The binder covers a largely hydrophobic surface on an OmpA/MotB outer membrane protein from Candidatus Thiomargarita nelsonii. Helices of this target present leucine, isoleucine and methionine side chains, while nearby loops add a tyrosine, a tryptophan and backbone groups available for hydrogen bonding.

Target sequence, possibly one domain of the protein: MENKRYAITEKGQILNKESLLLLYDKQQRERINRMIADCGWRNADSRLEGKGIFRNLTFDTGKATLTKFAKQQIKNLAAAFNKSLPSLIKLHGHTDSQGFRGISEPEENKRLNLKLSQQRAKAVKRELVAQGVYEKRIQIRGYGQSRPLVKENSVKAWAKNRRVEIESVD

Starting binder, 82 residues with three helices: SRREQARLVRELDRLLDEQNRIFDRVADGRASRADFRRFRRLARRSNRVLDAVEASDDDDFDDYAEAVIDTAETLRAIFGER

This is the structural model for those sequences.
């Protein structure tokens, strides 16, 4: 994963490179890139280009309920989407690799994690719709535990893996 | 040192808020040349604070602090001036 960073301030602002791409349409991004060029900044990595994706809508273990901060993040994203009107918004649901209490069979744990990841994506979709984003623009997919953001078996890694990723398609 | 680190992270957050407001004006075509100069001054201040955070040997950041630091690093990568 080229960019494992994400940015959320206390006010719920989203300011990393791939998340910034979600906030602005093509014309807005072109204006920002003209500012970079006009200011004489010479770093090739300073261009705002690439795929717009937000990876930091995280969840508590075993839950698909949205945290207070997740709701604020979704509110900010919805405001951007209602302005830029992307053709499609893809929601990718994920879990960590932990099993469910009382379930020892690996295939059953994978099935339950797939279901949980779908429920997480659905919860995000419901909140985006509540904020005025057209339902027809939103597709969801669950991946269960198959697509970890961080591959380590640690508490920190698991917290980052319990997530929904939001991708915009122009 | 932990208290000083928290202070530095809060300062970064404040600077990022100001930069973000200018960034929005640029995106909407409302930015002035004075906005560009102010953005540069904020970016230089942010870089100095970020250097101070990086000089600390403490790498035990909570999620909030990590997000603020990552944002500042992202803006430095996009808009930094050497």
């Amino acid at each position: 994963m080229e960019n494992k960073r994400y940015a959320i301030t206390e006010k719920g602002q989203i300011l990393n490179k791939e998340s910034l791409l979600l906030l602005y349409d093509k014309q807005q991004r072109e204006r920002i890139n003209r500012m970079i060029a006009d200011c004489g900044w010479r770093n090739a990595d300073s261009r705002l280009e690439g795929k717009g994706i937000f990876r930091n809508l995280t969840f508590d273990t075993g839950k698909a309920t949205l945290t207070k901060f997740a709701k604020q993040q979704i509110k900010n994203l919805a405001a951007a989407f209602n302005k830029s009107l992307p053709s499609l918004i893809k929601l990718h649901g994920h879990t960590d690799s932990q099993g469910f209490r009382g379930i020892s069979e690996p295939e059953e744990n994978k099935r339950l994690n797939l279901k949980l990841s779908q429920q997480r994506a659905k919860a995000v979709k419901r909140e985006l719709v509540a904020q005025g984003v057209y339902e027809k623009r939103i597709q969801i997919r669950g991946y269960g535990q198959s697509r970890p953001l961080v591959k380590e078996n640690s508490v920190k890694a698991w917290a980052k893996n319990r997530r929904v990723e939001i991708e915009s398609v122009d | 040192s932990r208290r000083e680190q928290a202070r530095l992270v809060r300062e970064l957050d404040r600077l990022l808020d100001e930069q973000n407001r200018i960034f929005d004006r640029v995106a909407d075509g409302r930015a002035s040349r004075a906005d560009f100069r102010r953005f540069r001054r904020l970016a230089r201040r942010s870089n100095r604070v970020l250097d101070a955070v990086e000089a600390s040997d403490d790498d035990d950041f909570d999620d909030y602090a990590e997000a603020v630091i990552d944002t500042a690093e992202t803006l430095r990568a996009i808009f930094g001036e050497r």

All structures and outcomes here are computed predictions, untested by experiment. Each candidate makes swaps in the current lead, initially the starting binder, and these carry forward only if predicted binding strengthens.

## Candidate 1

V26R and D28E alter binder helix 1, where Val26 rests against target Ile32 and Met35, and Asp28 hydrogen-bonds to target Gln28. E66K reverses a helix 3 charge that grazes target Tyr6.

Predicted binding is far weaker, with no reliable placement of the binder. Putting charged arginine against a hydrophobic patch is a plausible cause, although the swaps are not separated.

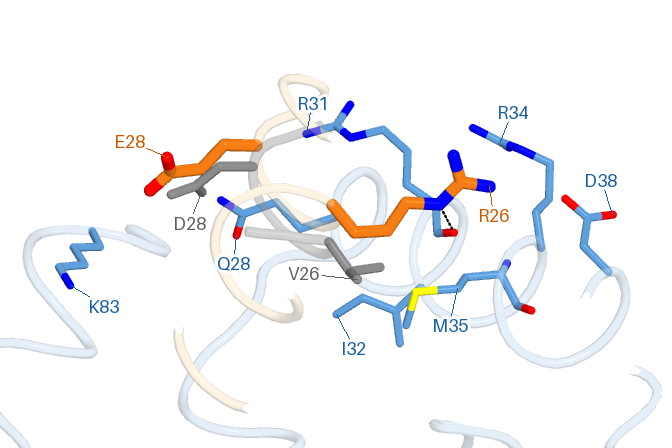
V26R and D28E beside target Gln28, Ile32 and Met35, with old side chains gray, new ones orange and target residues blue. The close-ups each come from a single predicted structure, whose polar contacts are dashed; some don't hold up in repeat predictions, and the text doesn't count them.

## Candidate 2

N20T replaces a helix 1 asparagine that brushes target Gln13. V68W enlarges a helix 3 valine with no regular partner.

Predicted binding hardly changes. Thr20 meets target Tyr6 and Leu15, and Trp68 grazes target Lys11. Contacts with target Cys39 and Lys17 are lost elsewhere, perhaps cancelling the gains.

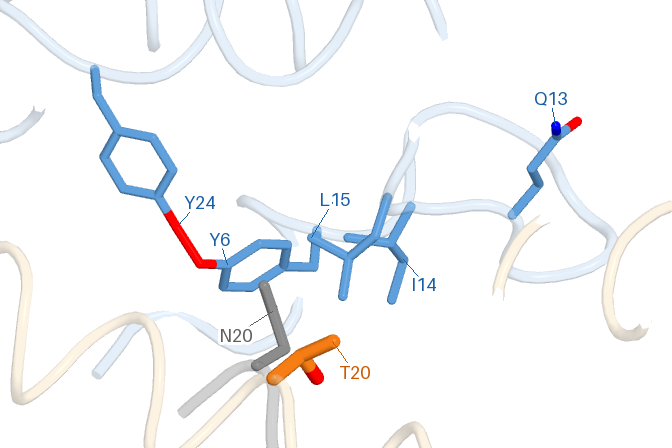
N20T near target Tyr6, Gln13 and Leu15.

## Candidate 3

D17N and A27H both fall in helix 1. Asp17 skims target Gln13, whereas Ala27 nestles among target Tyr24, Gln28 and Ile32, its backbone hydrogen-bonded to target Arg31.

The result is much weaker predicted binding, and no dependable complex emerges. A histidine ring probably cannot fit where alanine's methyl group sits.

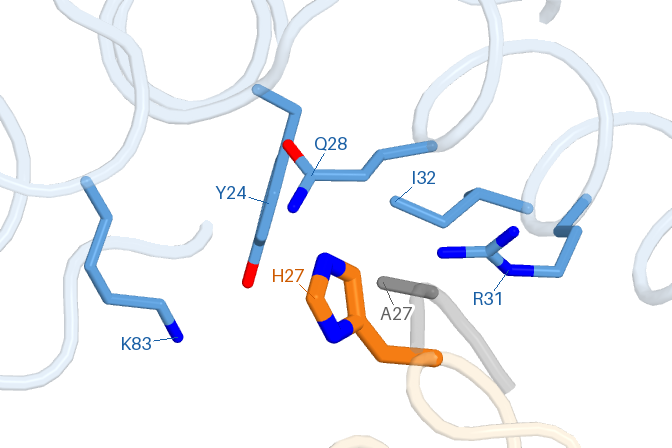
A27H among target Tyr24, Gln28, Arg31 and Ile32.

## Candidate 4

D28E lengthens the side chain bonded to target Gln28. Y64N replaces a helix 3 tyrosine with no lasting target contact.

Predicted binding stays about level. Glu28 only brushes target Gln28 and Arg31, while Asn64 hydrogen-bonds to the backbone of target Glu10. One bond may offset the other, and D28E looks less likely to explain candidate 1.

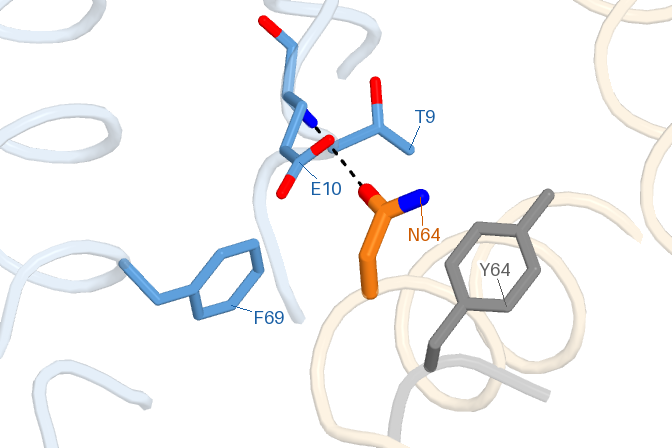
Y64N near target Thr9 and Glu10.

## Candidate 5

G29P changes a loop glycine at the edge of target Arg31. F36E and F39Y alter helix 2, where Phe36 lies against target Met35 and Cys39, and Phe39 against target Trp41.

Binding is predicted to be far weaker, and the binder's position becomes uncertain. Burying glutamate's charge could be responsible, as could proline's backbone constraint or tyrosine's added hydroxyl.

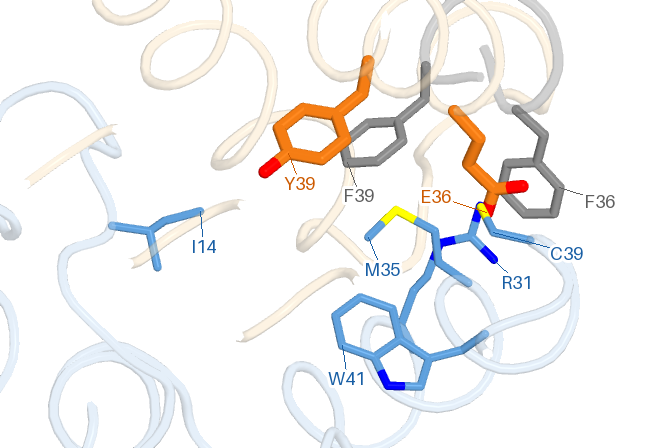
F36E and F39Y beside target Met35, Cys39 and Trp41.

## Candidate 6

D60N and E81H each remove a negative charge from a binder loop. Asp60 has no regular partner, and Glu81 lightly touches target Trp41.

Predicted binding is stronger, making this the current lead. The His81 backbone hydrogen-bonds to target Asn43, while Asn60 stays out of contact. The new bond may secure the binder's tail, though reduced charge could also contribute.

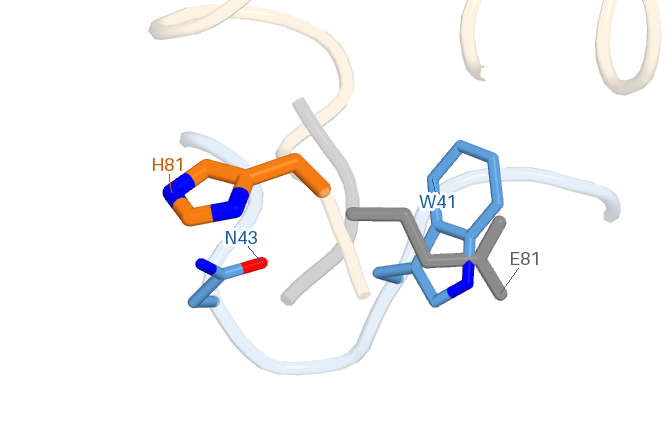
E81H beside target Trp41 and Asn43.

## Candidate 7

D13E extends a helix 1 aspartate that grazes target Gln13. H81D replaces the histidine bonded to target Asn43.

This pair weakens predicted binding. The binder shifts, Glu13 skims target Lys11 and Gln13, and Asp81 loses the bond. Since Glu81 also lacks that bond, an acidic side chain may position the tail poorly.

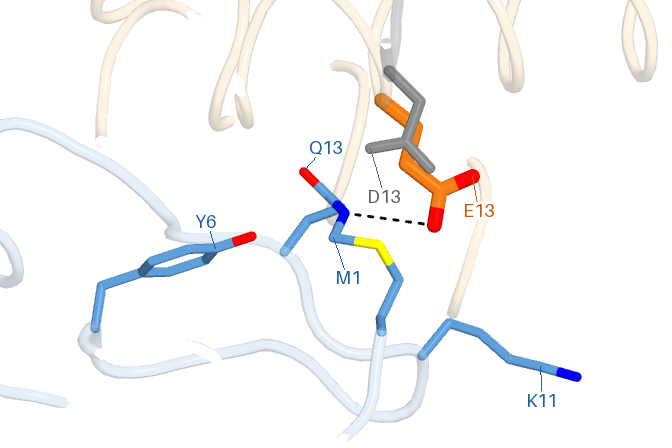
D13E near target Lys11 and Gln13.

## Candidate 8

V26I enlarges the valine against target Arg31, Ile32 and Met35. R40T shortens a helix 2 arginine that lies along target Cys39 and Trp41 and bonds to the Cys39 backbone. D63G removes a helix 3 side chain brushing target Lys11.

Predicted binding weakens sharply. In a shifted complex, Ile26 retains target Ile32 and Met35, Thr40 only grazes target Trp41, and Gly63 has no partner. Losing arginine's reach probably matters, and glycine may loosen its helix.

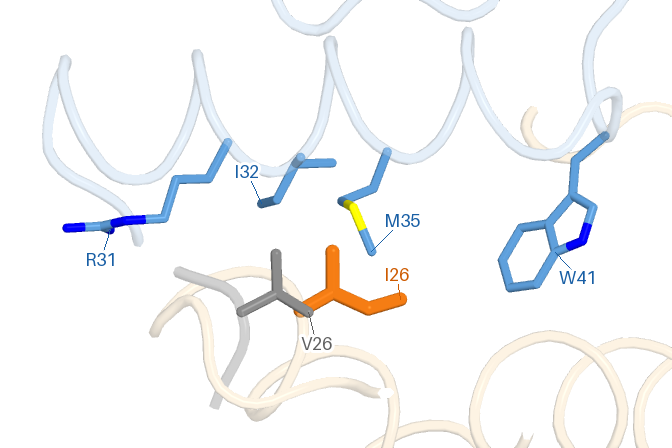
V26I beside target Arg31, Ile32 and Met35.

## Candidate 9

N20L replaces an asparagine that rests on target Tyr6 in the current lead. Y64D puts an acid where tyrosine has no consistent contact.

There is little change in predicted binding. Leu20 merely brushes target Gln13 and Ile14, and Asp64 remains unengaged, so the leucine probably buries too little surface to help here.

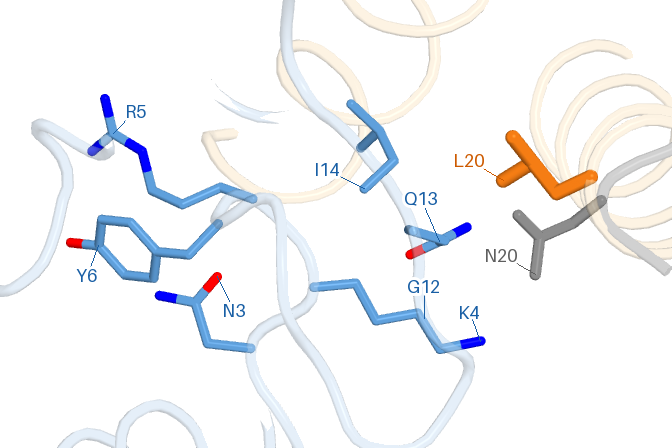
N20L near target Tyr6, Gln13 and Ile14.

## Candidate 10

D13P replaces the aspartate skimming target Gln13, and R40Y the arginine against target Cys39 and Trp41.

Weaker predicted binding follows, and the binder moves. Tyr40 keeps both neighbours but loses the bond to the target backbone, while Pro13 has no partner. Either the missing bond or proline's disruption of helix 1 could explain the decline.

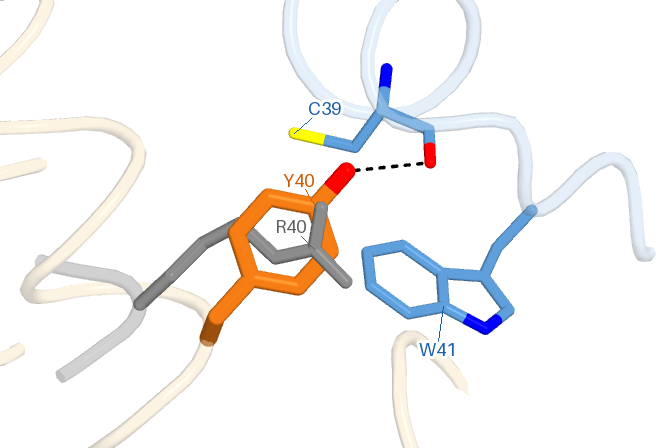
R40Y beside target Cys39 and Trp41.

## Candidate 11

D13E, beside target Gln13, returns with F23L and F36I. In helix 1, Phe23 presses against target Tyr24 and Ile32; in helix 2, Phe36 covers target Met35, Asp38 and Cys39.

Binding is predicted to be stronger, and all three swaps enter the current lead. Glu13 makes no lasting contact, Leu23 lightly touches target Tyr24, Ile32 and Met35, and Ile36 keeps target Met35. The binder resettles: its Ala77 backbone bonds to target Asn43, Ile78 reaches target Leu48, and Phe79 meets target Ile32. Smaller hydrophobic side chains may let this end seat more closely.

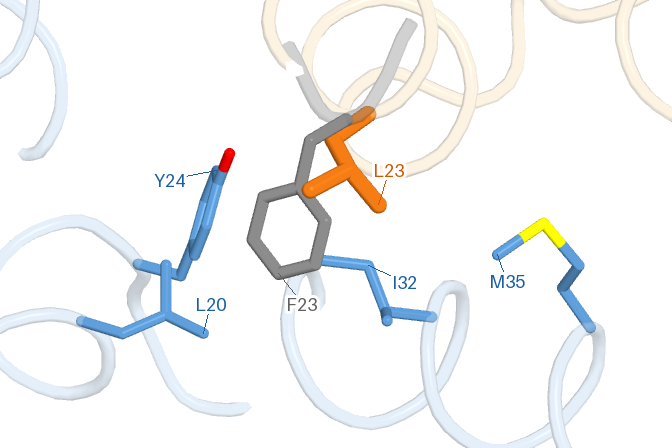
F23L beside target Tyr24, Ile32 and Met35.

## Candidate 12

D17V and V68F change helix positions without regular partners. G29E adds a side chain to the loop grazing target Arg31.

Predicted binding is much weaker. Glu29 lies against target Arg31, and Val17 and Phe68 both brush target Ile8, but the binder shifts and its Phe39 and Arg40 leave target Trp41. The peripheral gains seem a poor exchange for covering the tryptophan.

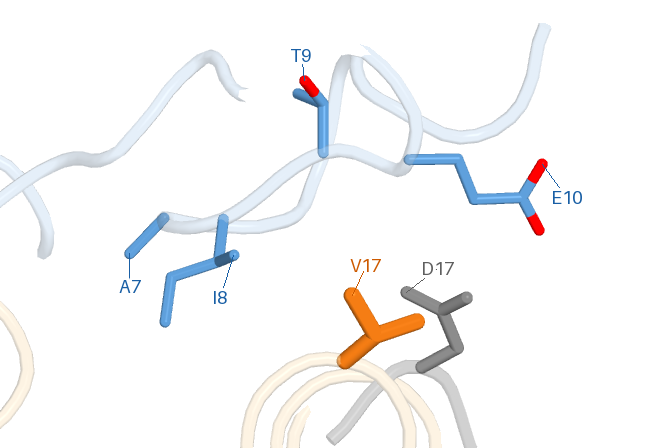
D17V near target Ile8, Thr9 and Glu10.

## Candidate 13

E13V and D17L make two acidic helix 1 positions hydrophobic. Neither consistently touches the target in the current lead.

Together they greatly weaken predicted binding. The binder moves, bringing both new residues to target Ile36, while its Phe39 leaves target Met35 and its Ile78 loses target Ser46 and Leu48. The added hydrophobic patch may favor a competing orientation.

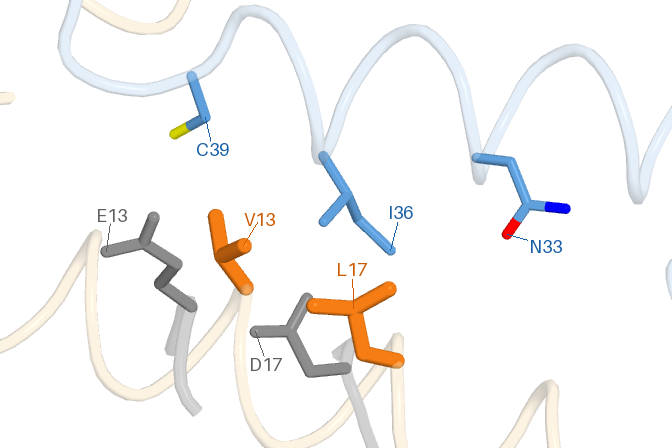
E13V and D17L near target Asn33, Ile36 and Cys39, with the old binder overlaid on the new pose.

## Candidate 14

A27S adds a hydroxyl among target Tyr24, Gln28 and Ile32. F39M replaces the ring against target Met35 and Trp41, and A67Y enlarges a helix 3 alanine grazing target Leu15.

Predicted binding comes out far weaker. Ser27 preserves alanine's contacts, Met39 keeps only target Trp41, and Tyr67 reaches target Thr9. Binder Ala77 and Ile78 lose target Asn43 and Leu48, respectively. These losses may contribute, as may the cost of burying a hydroxyl.

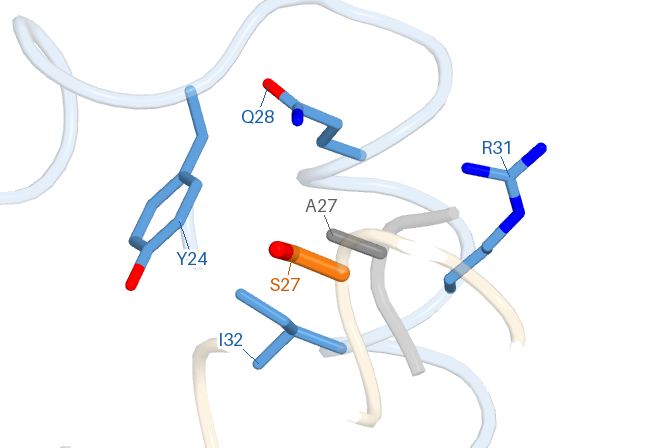
A27S among target Tyr24, Gln28, Arg31 and Ile32.

## Candidate 15

I36G removes the binder side chain resting on target Met35. Y64E replaces the still unengaged tyrosine.

Here predicted binding is weaker. Gly36 only skims target Cys39, although Glu64 reaches target Tyr6. Glycine probably sacrifices both hydrophobic packing and helix stability.

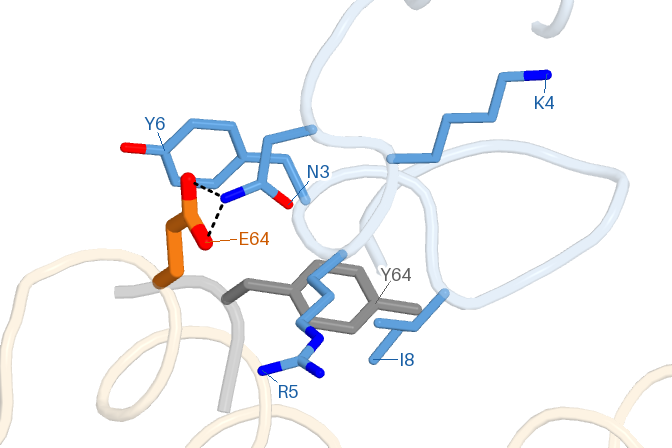
Y64E near target Lys4 and Tyr6.

## Candidate 16

N20L replaces an asparagine that now has no regular partner. D70Q neutralizes a helix 3 aspartate brushing target Leu15.

Predicted binding strengthens, and this becomes the current lead. Binder Leu20 lightly touches the target's own Leu20, and Gln70 rests against target Ile14. Longer, uncharged glutamine may suit this hydrophobic stretch. Candidate 9 hints that N20L does little, but its different background leaves the credit unresolved.

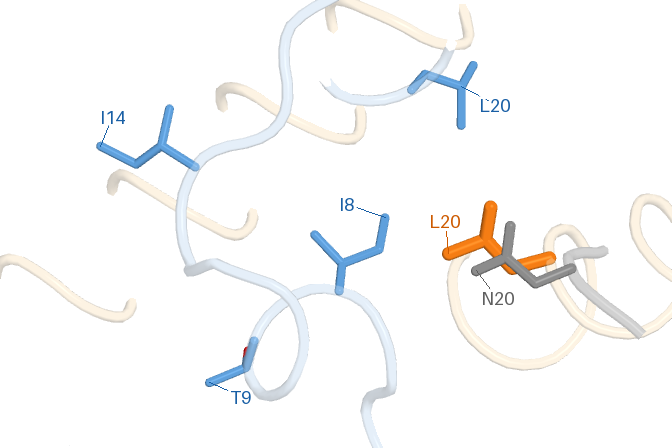
N20L near target Ile14 and Leu20.

## What this target wants

Candidate 16 is the best design overall, with far stronger predicted binding than the start. It carries D13E, N20L, F23L, F36I, D60N, D70Q and E81H.

Final sequence: SRREQARLVRELERLLDEQLRILDRVADGRASRADIRRFRRLARRSNRVLDAVEASDDDNFDDYAEAVIQTAETLRAIFGHR

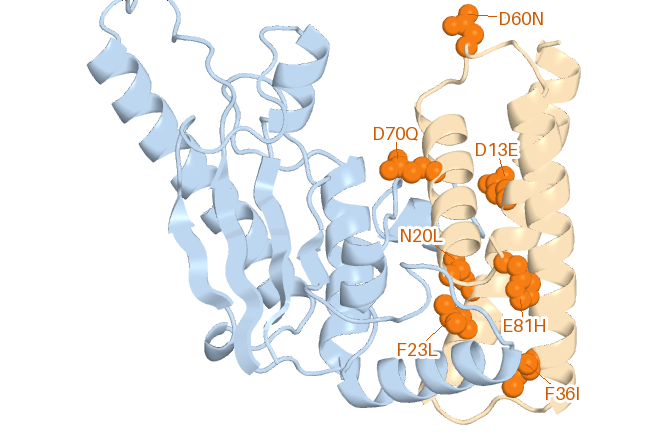
The final complex, with the target pale blue, the binder pale orange and side chains that differ from the start as orange spheres.

The predictions favor a hydrophobic core of binder Leu23, Val26, Ala27, Ile36, Phe39 and Phe79 over target Tyr24, Ile32, Met35 and Trp41. Medium aliphatic side chains appear sufficient at 23 and 36, with alanine best kept at 27, phenylalanine at 39 and a long arginine at 40.

Around that core, they favor hydrogen bonds from binder Asp24 and Asp28 to target Tyr24 and Gln28, and from the binder's C-terminal backbone to target Asn43 and Ser46. Uncharged binder Gln70, Thr71 and Thr74 line the target loop from Ile14 to Asn16.

Because the swaps come in groups, the cautions are inferences. The predictions argue against charge at binder positions 26 and 36, bulk at 27, an acid at 81, proline or glycine within the helices, and hydrophobic residues at 13 and 17, which may draw the binder out of place.